# A helical minibinder at the surface of a pyrophosphokinase

The starting design is an 85-residue helical minibinder set against 2-amino-4-hydroxy-6-hydroxymethyldihydropteridine pyrophosphokinase, an enzyme of folate synthesis, from a Saprospiraceae bacterium. Structures and outcomes alike are computed here, so each verdict comes from a prediction and not an assay.

Target sequence: MARIVLSLGSNIEPREKHLKKAIAEIADWSESALKVSNMYSTEPVGFRSEKDFLNLAVLFETSCSPAELLAKIHAVESKMGRIRTPGRVEDRIIDMDILFYDDLILNTDELSIPHPRLHERSFVLTPLLDIVPDLVHPILHKTIWELYDECKDLSEVRIVE

Starting design: MSDREELEELLKEFKKDYQKLPEPEREKFEKFYNYLKRKVEEVFEADPDGKGERAQKIINKIFLALEIGAKNLKEALEEDERRRQ

Backbone model:
């Protein structure tokens, strides 16, 4: 049984519905009740979009291996699809990233855990502050709220009601 | 009311509320409070009016963090009340 933290994001309407659908898929993988953060509105990074991203984080426990979890994530992302915009980074209907898998440190061609840039992104750290403020990063040896405080990404993030 | 005054007032109310909790929950929220209080002092020391673009972004991060903390504190207070019954 492993403690998993995922980041979910969508900037393709209906954003909230897409996130809820992804959460329902995650519930099928979980052997515990899900802990789901609030939704946060953030400015898009690295491309243009008609809407800001909605982001959230999910905490759960599973017996899935990292490879199995990644395969399940890819299956959900593929099932939900993509939107292609010429000359820009492709907009996925749903983005799902593994942030933490217990205290595992894993670096393969296909997967890096903890996610290598989570501590640099306000849209990742803000939902994490909501559900796991005291979680200690296994490489950086800092809590989520210490990382939030130190983060130099000043992008505007707001709670969605 | 200025952003500094609003933040200081919100922090004062946060402190009043977490002091109602027993340990170890009280210490958790006290650490959070001390962290945010220090950040408020730092941002207004660097920009006393808080009107620069960079200061405004930092102030908004502090407001957001405090809102998140207050929501978590409310949940902790509700859980503590249930245990007392």
């Amino acid at each position: 049984m492993a403690r998993i933290v995922l980041s979910l994001g969508s900037n393709i309407e209906p954003r909230e519905k897409h996130l809820k659908k992804a959460i329902a898929e995650i519930a099928d993988w979980s052997e515990s009740a899900l802990k789901v953060s609030n939704m946060y509105s953030t400015e898009p990074v690295g491309f243009r979009s008609e809407k800001d991203f909605l982001n959230l984080a999910v905490l759960f426990e599973t017996s899935c291996s990292p490879a199995e979890l990644l395969a399940k994530i890819h299956a959900v992302e593929s099932k939900m699809g993509r939107i292609r915009t010429p000359g820009r980074v492709e907009d996925r209907i749903i983005d799902m990233d593994i942030l933490f898998y217990d205290d595992l440190i894993l670096n393969t061609d296909e997967l890096s855990i903890p996610h290598p840039r989570l501590h640099e992104r306000s849209f990742v750290l803000t939902p994490l502050l909501d559900i796991v403020p005291d979680l200690v990063h296994p490489i950086l040896h800092k809590t989520i709220w210490e990382l939030y405080d130190e983060c130099k990404d000043l992008s505007e993030v707001r709670i969605v009601e | 009311m200025s952003d500094r005054e609003e933040l200081e007032e919100l922090l004062k109310e946060f402190k009043k509320d977490y002091q109602k909790l027993p340990e170890p929950e009280r210490e958790k929220f006290e650490k959070f409070y001390n962290y945010l209080k220090r950040k408020v002092e730092e941002v207004f020391e660097a920009d006393p009016d808080g009107k620069g673009e960079r200061a405004q972004k930092i102030i908004n991060k502090i407001f957001l963090a405090l809102e998140i903390g207050a929501k978590n504190l409310k949940e902790a207070l509700e859980e503590d009340e249930r245990r007392r019954q």

The binder presents its second and third helices to the target. From the second, Lys31, Phe32 and Tyr35 gather around the target's Trp145, while Lys28 and Lys39 form salt bridges with the target's Asp134 and Asp149. From the third, Arg54, Lys57 and Ile58 meet the target's Leu154, and Lys61 hydrogen-bonds to the target backbone at Tyr148 and Cys151. Further along, binder residues Leu64, Ala65, Glu67 and Ile68 cover a surface that includes the target's Tyr40, Thr126, Leu129, Tyr148 and Ile159.

Each candidate is made from, and compared with, the best design so far, called the template.

## Arginine 54 to tyrosine, isoleucine 68 to histidine

Predicted affinity following these two replacements turns out lower. In the template, Arg54 lies against the target's Leu154, and Ile68 against the target's Tyr40, Leu129 and Asp130. The candidate has no reliable modelled placement, so its new contacts are unknown. A polar ring may be a poor substitute for isoleucine, but the two changes cannot be separated. The starting design remains the template.

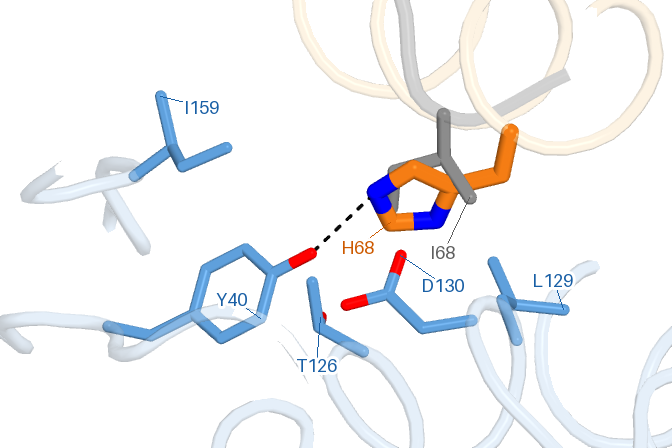
Isoleucine 68 to histidine, with the old side chain in gray, the new in orange, and target residues including Tyr40, Leu129 and Asp130 in blue. Throughout, dashed lines are the polar contacts of just the one model drawn; the text goes by what most predictions agree on, which may be fewer bonds.

## Isoleucine 68 to methionine

The prediction places this candidate below the template, and it is set aside. Its position on the target is again uncertain. Methionine is hydrophobic like isoleucine, but longer, unbranched and more flexible, which suggests that the patch at the target's Tyr40 and Leu129 selects for shape as well as nonpolar character.

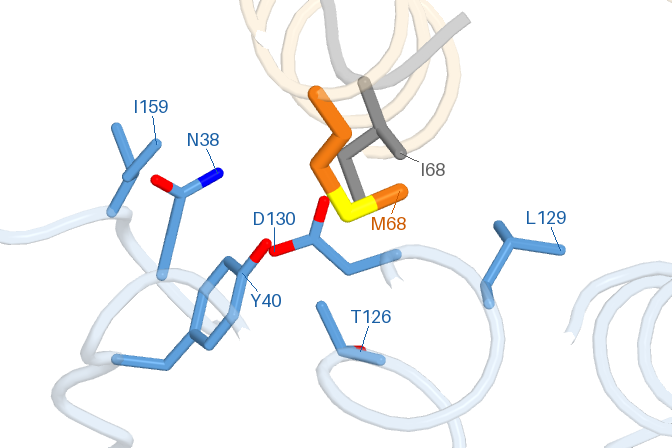
Isoleucine 68 to methionine beside the target's Tyr40, Leu129 and Asp130.

## Tyrosine 35 to methionine

In a word, the forecast for this replacement is better, and by a wide margin. Met35, on the second helix, touches the same target residues as the tyrosine did, Trp145 and Glu146. The neighbors shift, however: the binder's Leu36 and Ala65 now reach Trp145, while Lys31 leaves it. Removing a bulky, rigid ring may let the helices settle more comfortably around the target's tryptophan. This candidate becomes the template.

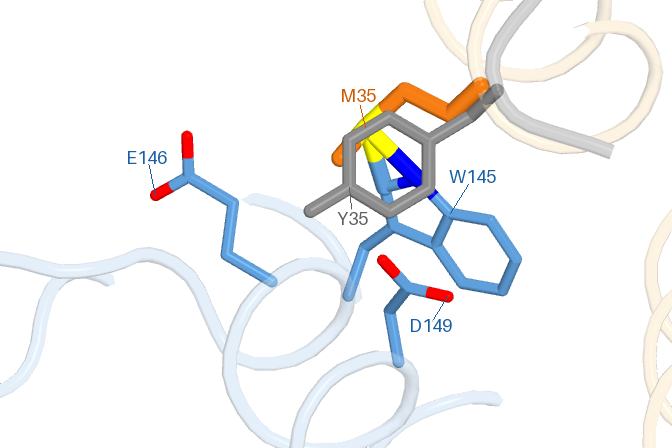
Tyrosine 35 to methionine with the target's Trp145, Glu146 and Asp149.

## Methionine 35 to isoleucine, isoleucine 68 to asparagine

For this pair, the computation gives much weaker binding. The template's contacts from Met35 to the target's Trp145 and from Ile68 to the target's Leu129 are both at stake, and no dependable complex emerges. Branching close to the backbone at 35 or lost nonpolar surface at 68 could each contribute. Neither replacement is kept.

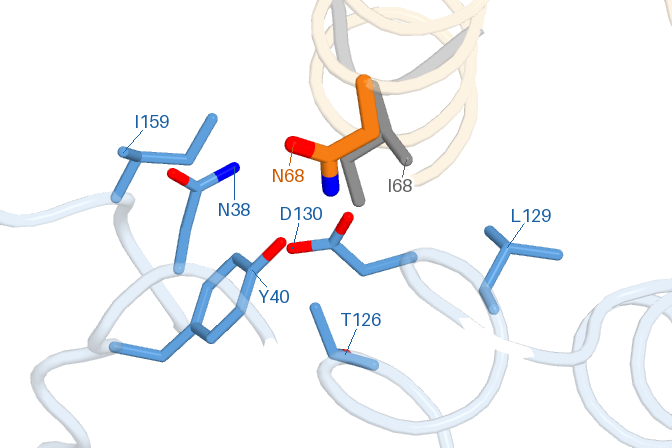
Isoleucine 68 to asparagine, laid onto the earlier design's pose, near the target's Tyr40, Leu129 and Asp130.

## Lysine 28 to tyrosine, glutamate 67 to tryptophan

With these two replacements, the binder is expected to bind less readily. Tyr28 rests on the target's Pro133, Asp134 and Trp145, but cannot make the lysine's salt bridge to Asp134. Trp67 meets the target's Ile159, as the glutamate did. Elsewhere, the binder's Lys71 gains a salt bridge to the target's Asp130, while Met35 loses the target's Glu146 and Leu64 loses Ile159. The added aromatic surface apparently fails to repay these losses, although neither ring is tested alone. The template stands.

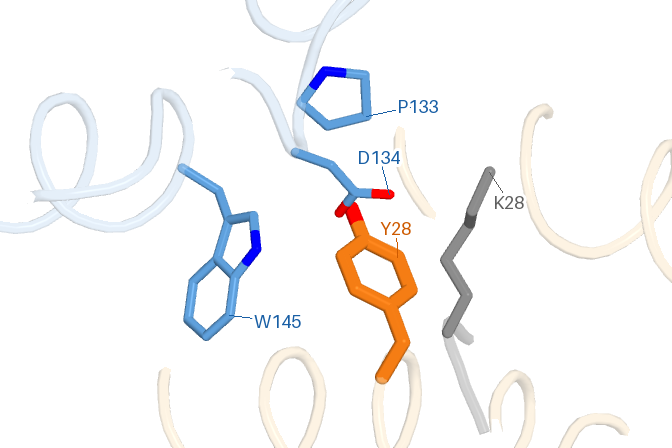
Lysine 28 to tyrosine beside the target's Pro133, Asp134 and Trp145.

## Asparagine 72 to leucine

After this replacement, the binder shows a predicted gain in affinity over the template. Asn72, late in the third helix, hydrogen-bonds to the backbone of the target's Asp130. Leucine gives up that bond and lies against the target's Pro133, while the binder's Leu36 and Ala65 lose touch with the target's Trp145. A hydrogen bond near the edge of an interface competes with water, so covering the nonpolar proline ring is plausibly worth more. Leu72 joins Met35 in the template.

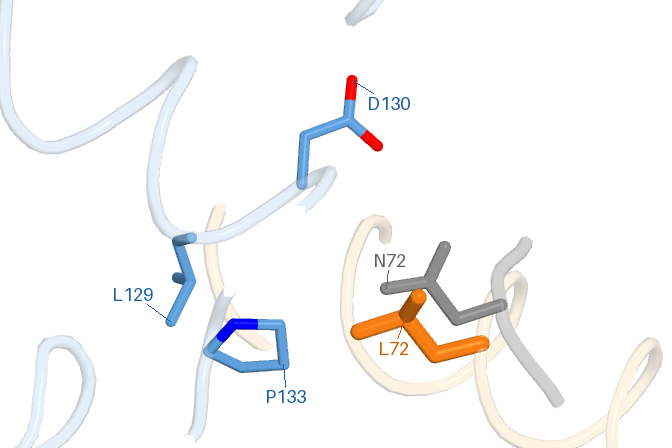
Asparagine 72 to leucine near the target's Leu129, Asp130 and Pro133.

## Leucine 72 to glutamate

Modelled affinity following this replacement turns out far lower. Where leucine sits against the target's Pro133, glutamate only grazes that residue and the nearby Leu129, Asp130 and Trp145. The likely costs are lost nonpolar packing and a negative charge brought close to the target's aspartate. Leucine stays.

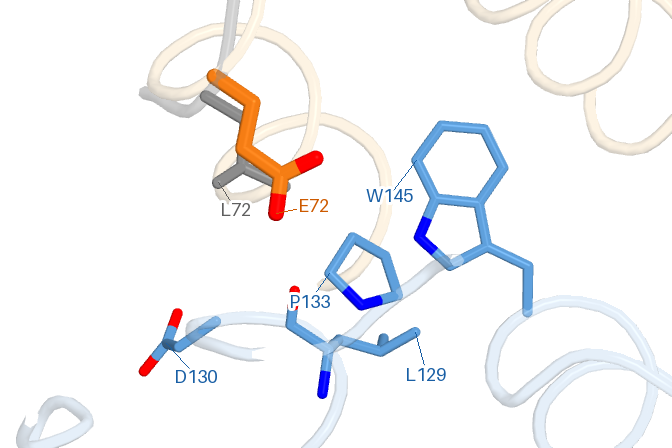
Leucine 72 to glutamate with the target's Leu129, Asp130, Pro133 and Trp145.

## Lysine 71 to leucine, leucine 72 to lysine

The prediction places this exchange far below the template. Position 71 makes only glancing contact either way, with the target's Asn38 as lysine and with Asn38 and Ile159 as leucine. Lys72 leaves the target's Pro133 to lie against Asp130 and hydrogen-bond to its backbone, but also comes near the like charge of the target's Lys35. Although the effects are mixed, the result fits a preference for an uncharged, nonpolar residue at 72. The exchange is dropped.

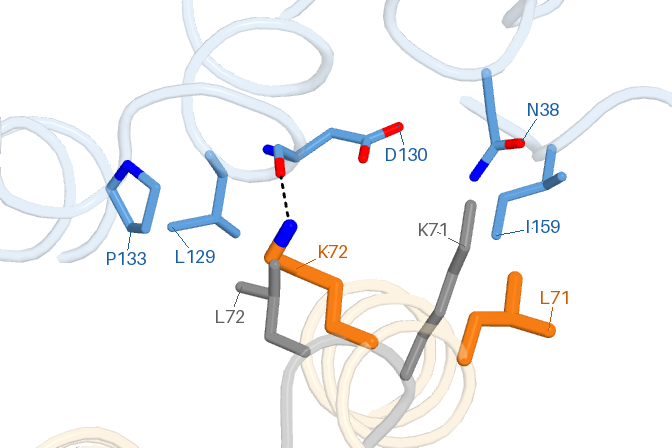
Leucine 72 to lysine and lysine 71 to leucine, near the target's Asn38, Asp130, Pro133 and Ile159.

## Isoleucine 68 to tryptophan

The computed verdict on this replacement is worse, and markedly so. The binder no longer takes up a well-defined position on the target. An indole ring is probably too large for the space that isoleucine fills among the target's Tyr40, Leu129 and Asp130, though no trustworthy structure is available to show a clash. The template keeps Ile68.

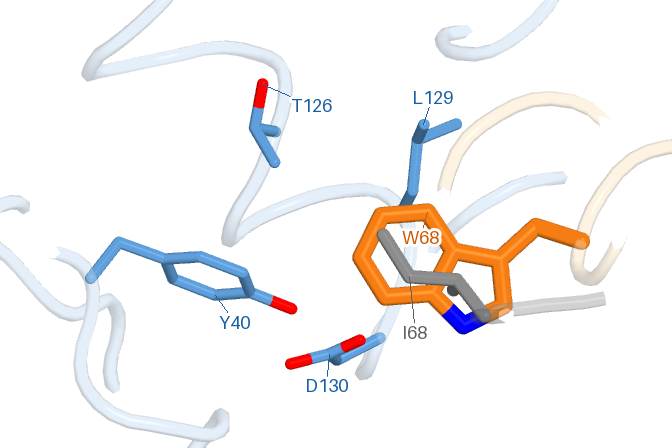
Isoleucine 68 to tryptophan among the target's Tyr40, Thr126, Leu129 and Asp130.

## Methionine 35 to alanine

Here the computation gives essentially unaltered binding. Alanine gives up methionine's contacts with the target's Trp145 and Glu146 and merely brushes Asp149. The binder's Lys39 now leans on Asp149, and Lys61 trades its backbone hydrogen bonds at the target's Tyr148 for one at Asp153. Since so small a residue does about as well, the earlier gain probably owes more to removing tyrosine than to adding methionine. The template retains Met35.

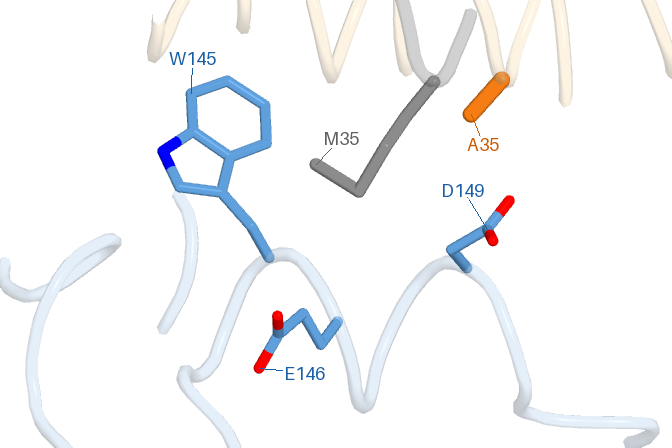
Methionine 35 to alanine beside the target's Trp145, Glu146 and Asp149.

## Isoleucine 68 to lysine

With this replacement, the binder is expected to bind far less readily. The modelling finds no convincing arrangement of the two proteins. Lysine could in principle pair with the target's Asp130, but it would also bring a long, charged chain to the nonpolar faces of Tyr40 and Leu129, where shedding water is costly. The template is unchanged.

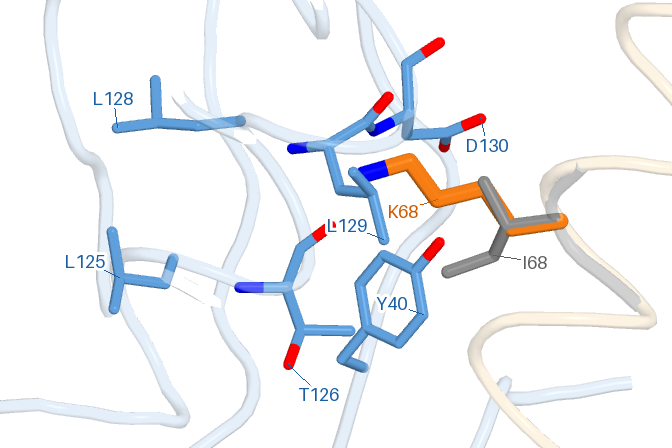
Isoleucine 68 to lysine, laid onto the earlier design's pose, near the target's Tyr40, Leu129 and Asp130.

## Isoleucine 68 to glutamine, lysine 71 to asparagine

After these replacements, the binder shows a predicted loss in affinity. Gln68 keeps contact with the target's Leu129 and hydrogen-bonds to Tyr40, Asp130 and the backbone of Thr126. Asn71 has no lasting partner, where lysine just reached the target's Asn38. Meanwhile the binder's Leu64 loses the target's Val157 and Ile159. The new polar bonds appear not to offset the poorer packing, though the loss cannot be assigned to one replacement. Neither is carried forward.

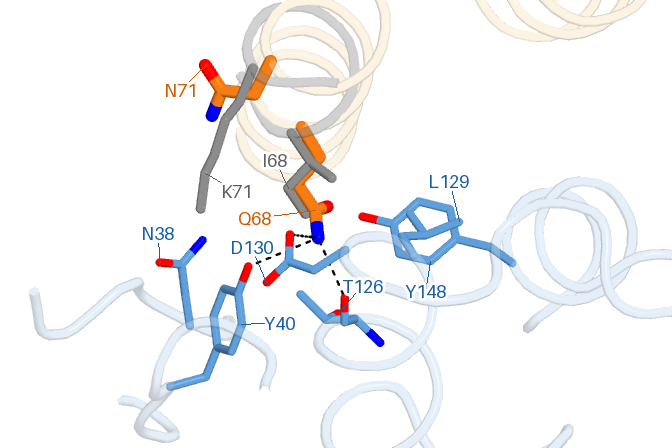
Isoleucine 68 to glutamine and lysine 71 to asparagine, with the target's Asn38, Tyr40, Thr126 and Asp130.

## Lysine 61 to leucine, leucine 64 to phenylalanine

Predicted affinity following this pair turns out much lower. In the template, Lys61 bonds to the target backbone at Tyr148 and Cys151, and Leu64 sits on the target's Thr126, Val157 and Ile159. The candidate cannot be placed with confidence. Leucine has no side-chain hydrogen-bond donor and phenylalanine needs more room, so either could be responsible. The template stands.

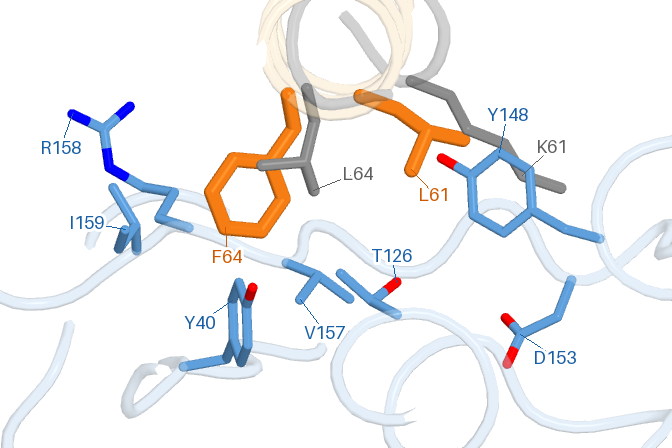
Lysine 61 to leucine and leucine 64 to phenylalanine, near the target's Thr126, Tyr148, Val157 and Ile159.

## Lysine 39 to arginine, lysine 61 to arginine

The prediction places this candidate above the template. Arg39 repeats the lysine's salt bridge and backbone hydrogen bond to the target's Asp149. Arg61 holds on to the target's Tyr148, exchanges the backbone bond at Cys151 for one at Asp153, and adds a hydrogen bond to Ser122. Arginine's broad guanidinium group can donate in several directions, which may suit this cluster of oxygen atoms. The visible change is at 61, but the gain belongs to the pair, and both enter the template.

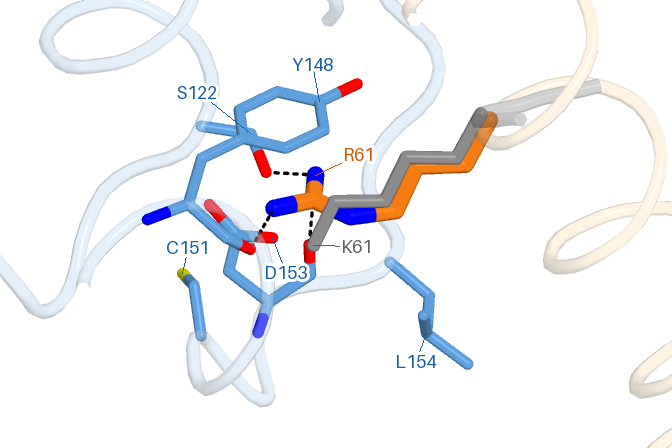
Lysine 61 to arginine among the target's Ser122, Tyr148, Cys151 and Asp153.

## Isoleucine 68 to valine

In a word, the forecast for this replacement is worse. Valine keeps isoleucine's branching but is one carbon shorter. It touches the target's Leu129 and Asp130 and no longer reaches Tyr40, while the binder's Leu72 gains contact with Asp130. The missing carbon seems to be needed to span the patch from Leu129 to Tyr40. Isoleucine is retained.

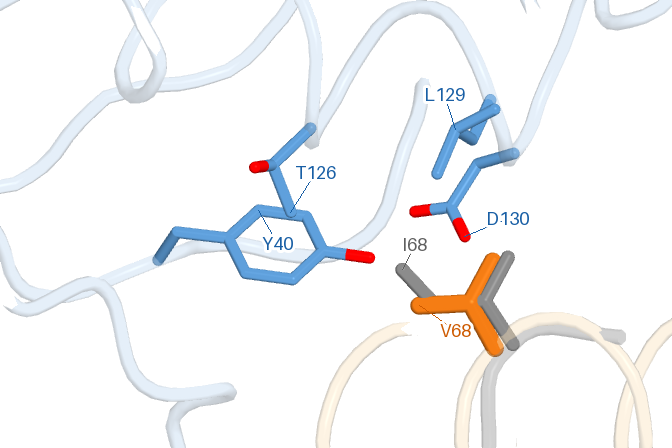
Isoleucine 68 to valine beside the target's Tyr40, Leu129 and Asp130.

## Arginine 61 to tyrosine

For this replacement, the computation gives far weaker binding. Tyrosine preserves the packing and backbone bonds at the target's Tyr148 and adds contact with Leu154, but the hydrogen bonds to Ser122 and Asp153 disappear. The binder's Arg54 also loses Leu154, and Met35 loses the target's Glu146, while Ile68 picks up the target's Asp130. The site appears to favor a flexible, positively charged donor over a rigid ring. Arg61 stays.

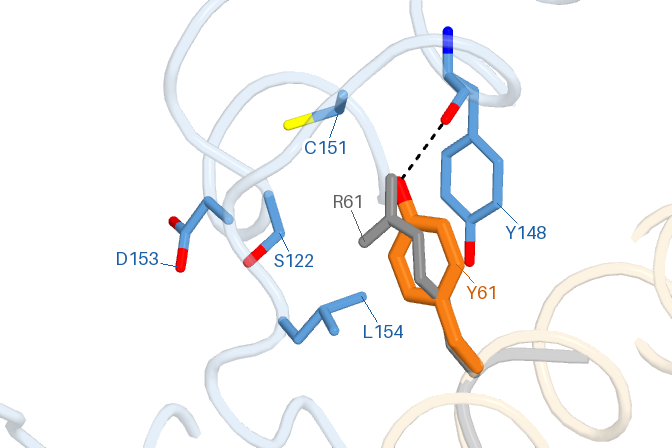
Arginine 61 to tyrosine with the target's Ser122, Tyr148, Asp153 and Leu154.

## Leucine 64 to phenylalanine

With this replacement alone, the binder is expected to bind much less readily. Leucine rests on the target's Thr126 and Val157. The ring keeps Thr126 but leaves Val157 for Tyr40, Leu129 and Tyr148. The binder's Ile68 shifts from the target's Tyr40 to Trp145, Arg61 loses its bond to the target's Asp153, and Met35 loses the target's Glu146. The larger side chain seems to gain contacts by displacing its neighbors, and it is not kept.

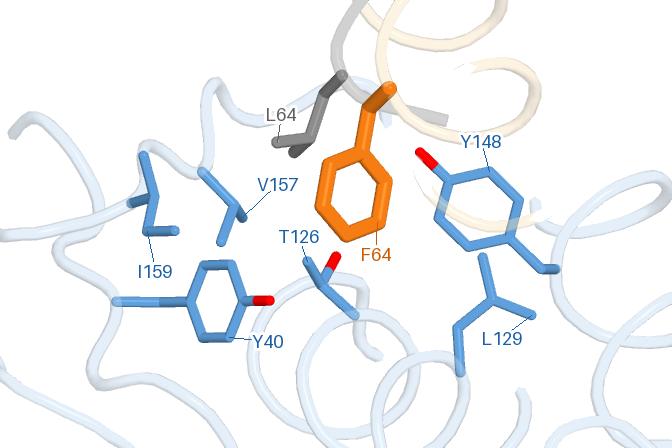
Leucine 64 to phenylalanine among the target's Tyr40, Thr126, Leu129, Tyr148 and Val157.

## The resulting design

The best design carries four replacements: tyrosine 35 to methionine, lysine 39 to arginine, lysine 61 to arginine and asparagine 72 to leucine. It is predicted to bind far better than the starting design, with a confidently modelled interface.

Final design: MSDREELEELLKEFKKDYQKLPEPEREKFEKFYNMLKRRVEEVFEADPDGKGERAQKIINRIFLALEIGAKLLKEALEEDERRRQ

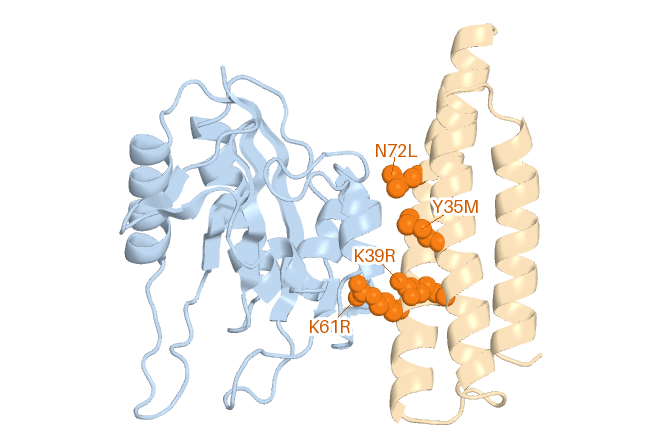
The whole final complex, with the target in pale blue, the binder in pale orange and side chains that differ from the start as orange spheres.

## What this target asks of a binder

The predictions favor closely fitted aliphatic side chains along the binder's third helix: leucine at 64 on the target's Thr126 and Val157, isoleucine at 68 across Tyr40 and Leu129, and leucine at 72 against Pro133 and Trp145. Position 68 looks especially exacting, since every candidate that alters it falls behind. On the second helix, Phe32 meets the target's Trp145, and methionine or alanine at 35 is favored over tyrosine.

Around this core, the predictions favor positive side chains facing the target's acids and backbone oxygens: Lys28 at Asp134, Arg39 at Asp149, and Arg61 at Ser122, Tyr148 and Asp153, with the two arginines supported as a pair. The binder's Arg54, Lys57 and Ile58 cover the target's Leu154, though none is tested alone.

The predictions argue against aromatic rings at 35, 61, 64 and 68, against polar, longer or shorter side chains at 68, and against charge at 72. On this surface, extra contacts seem to help only when the neighboring side chains can still fit.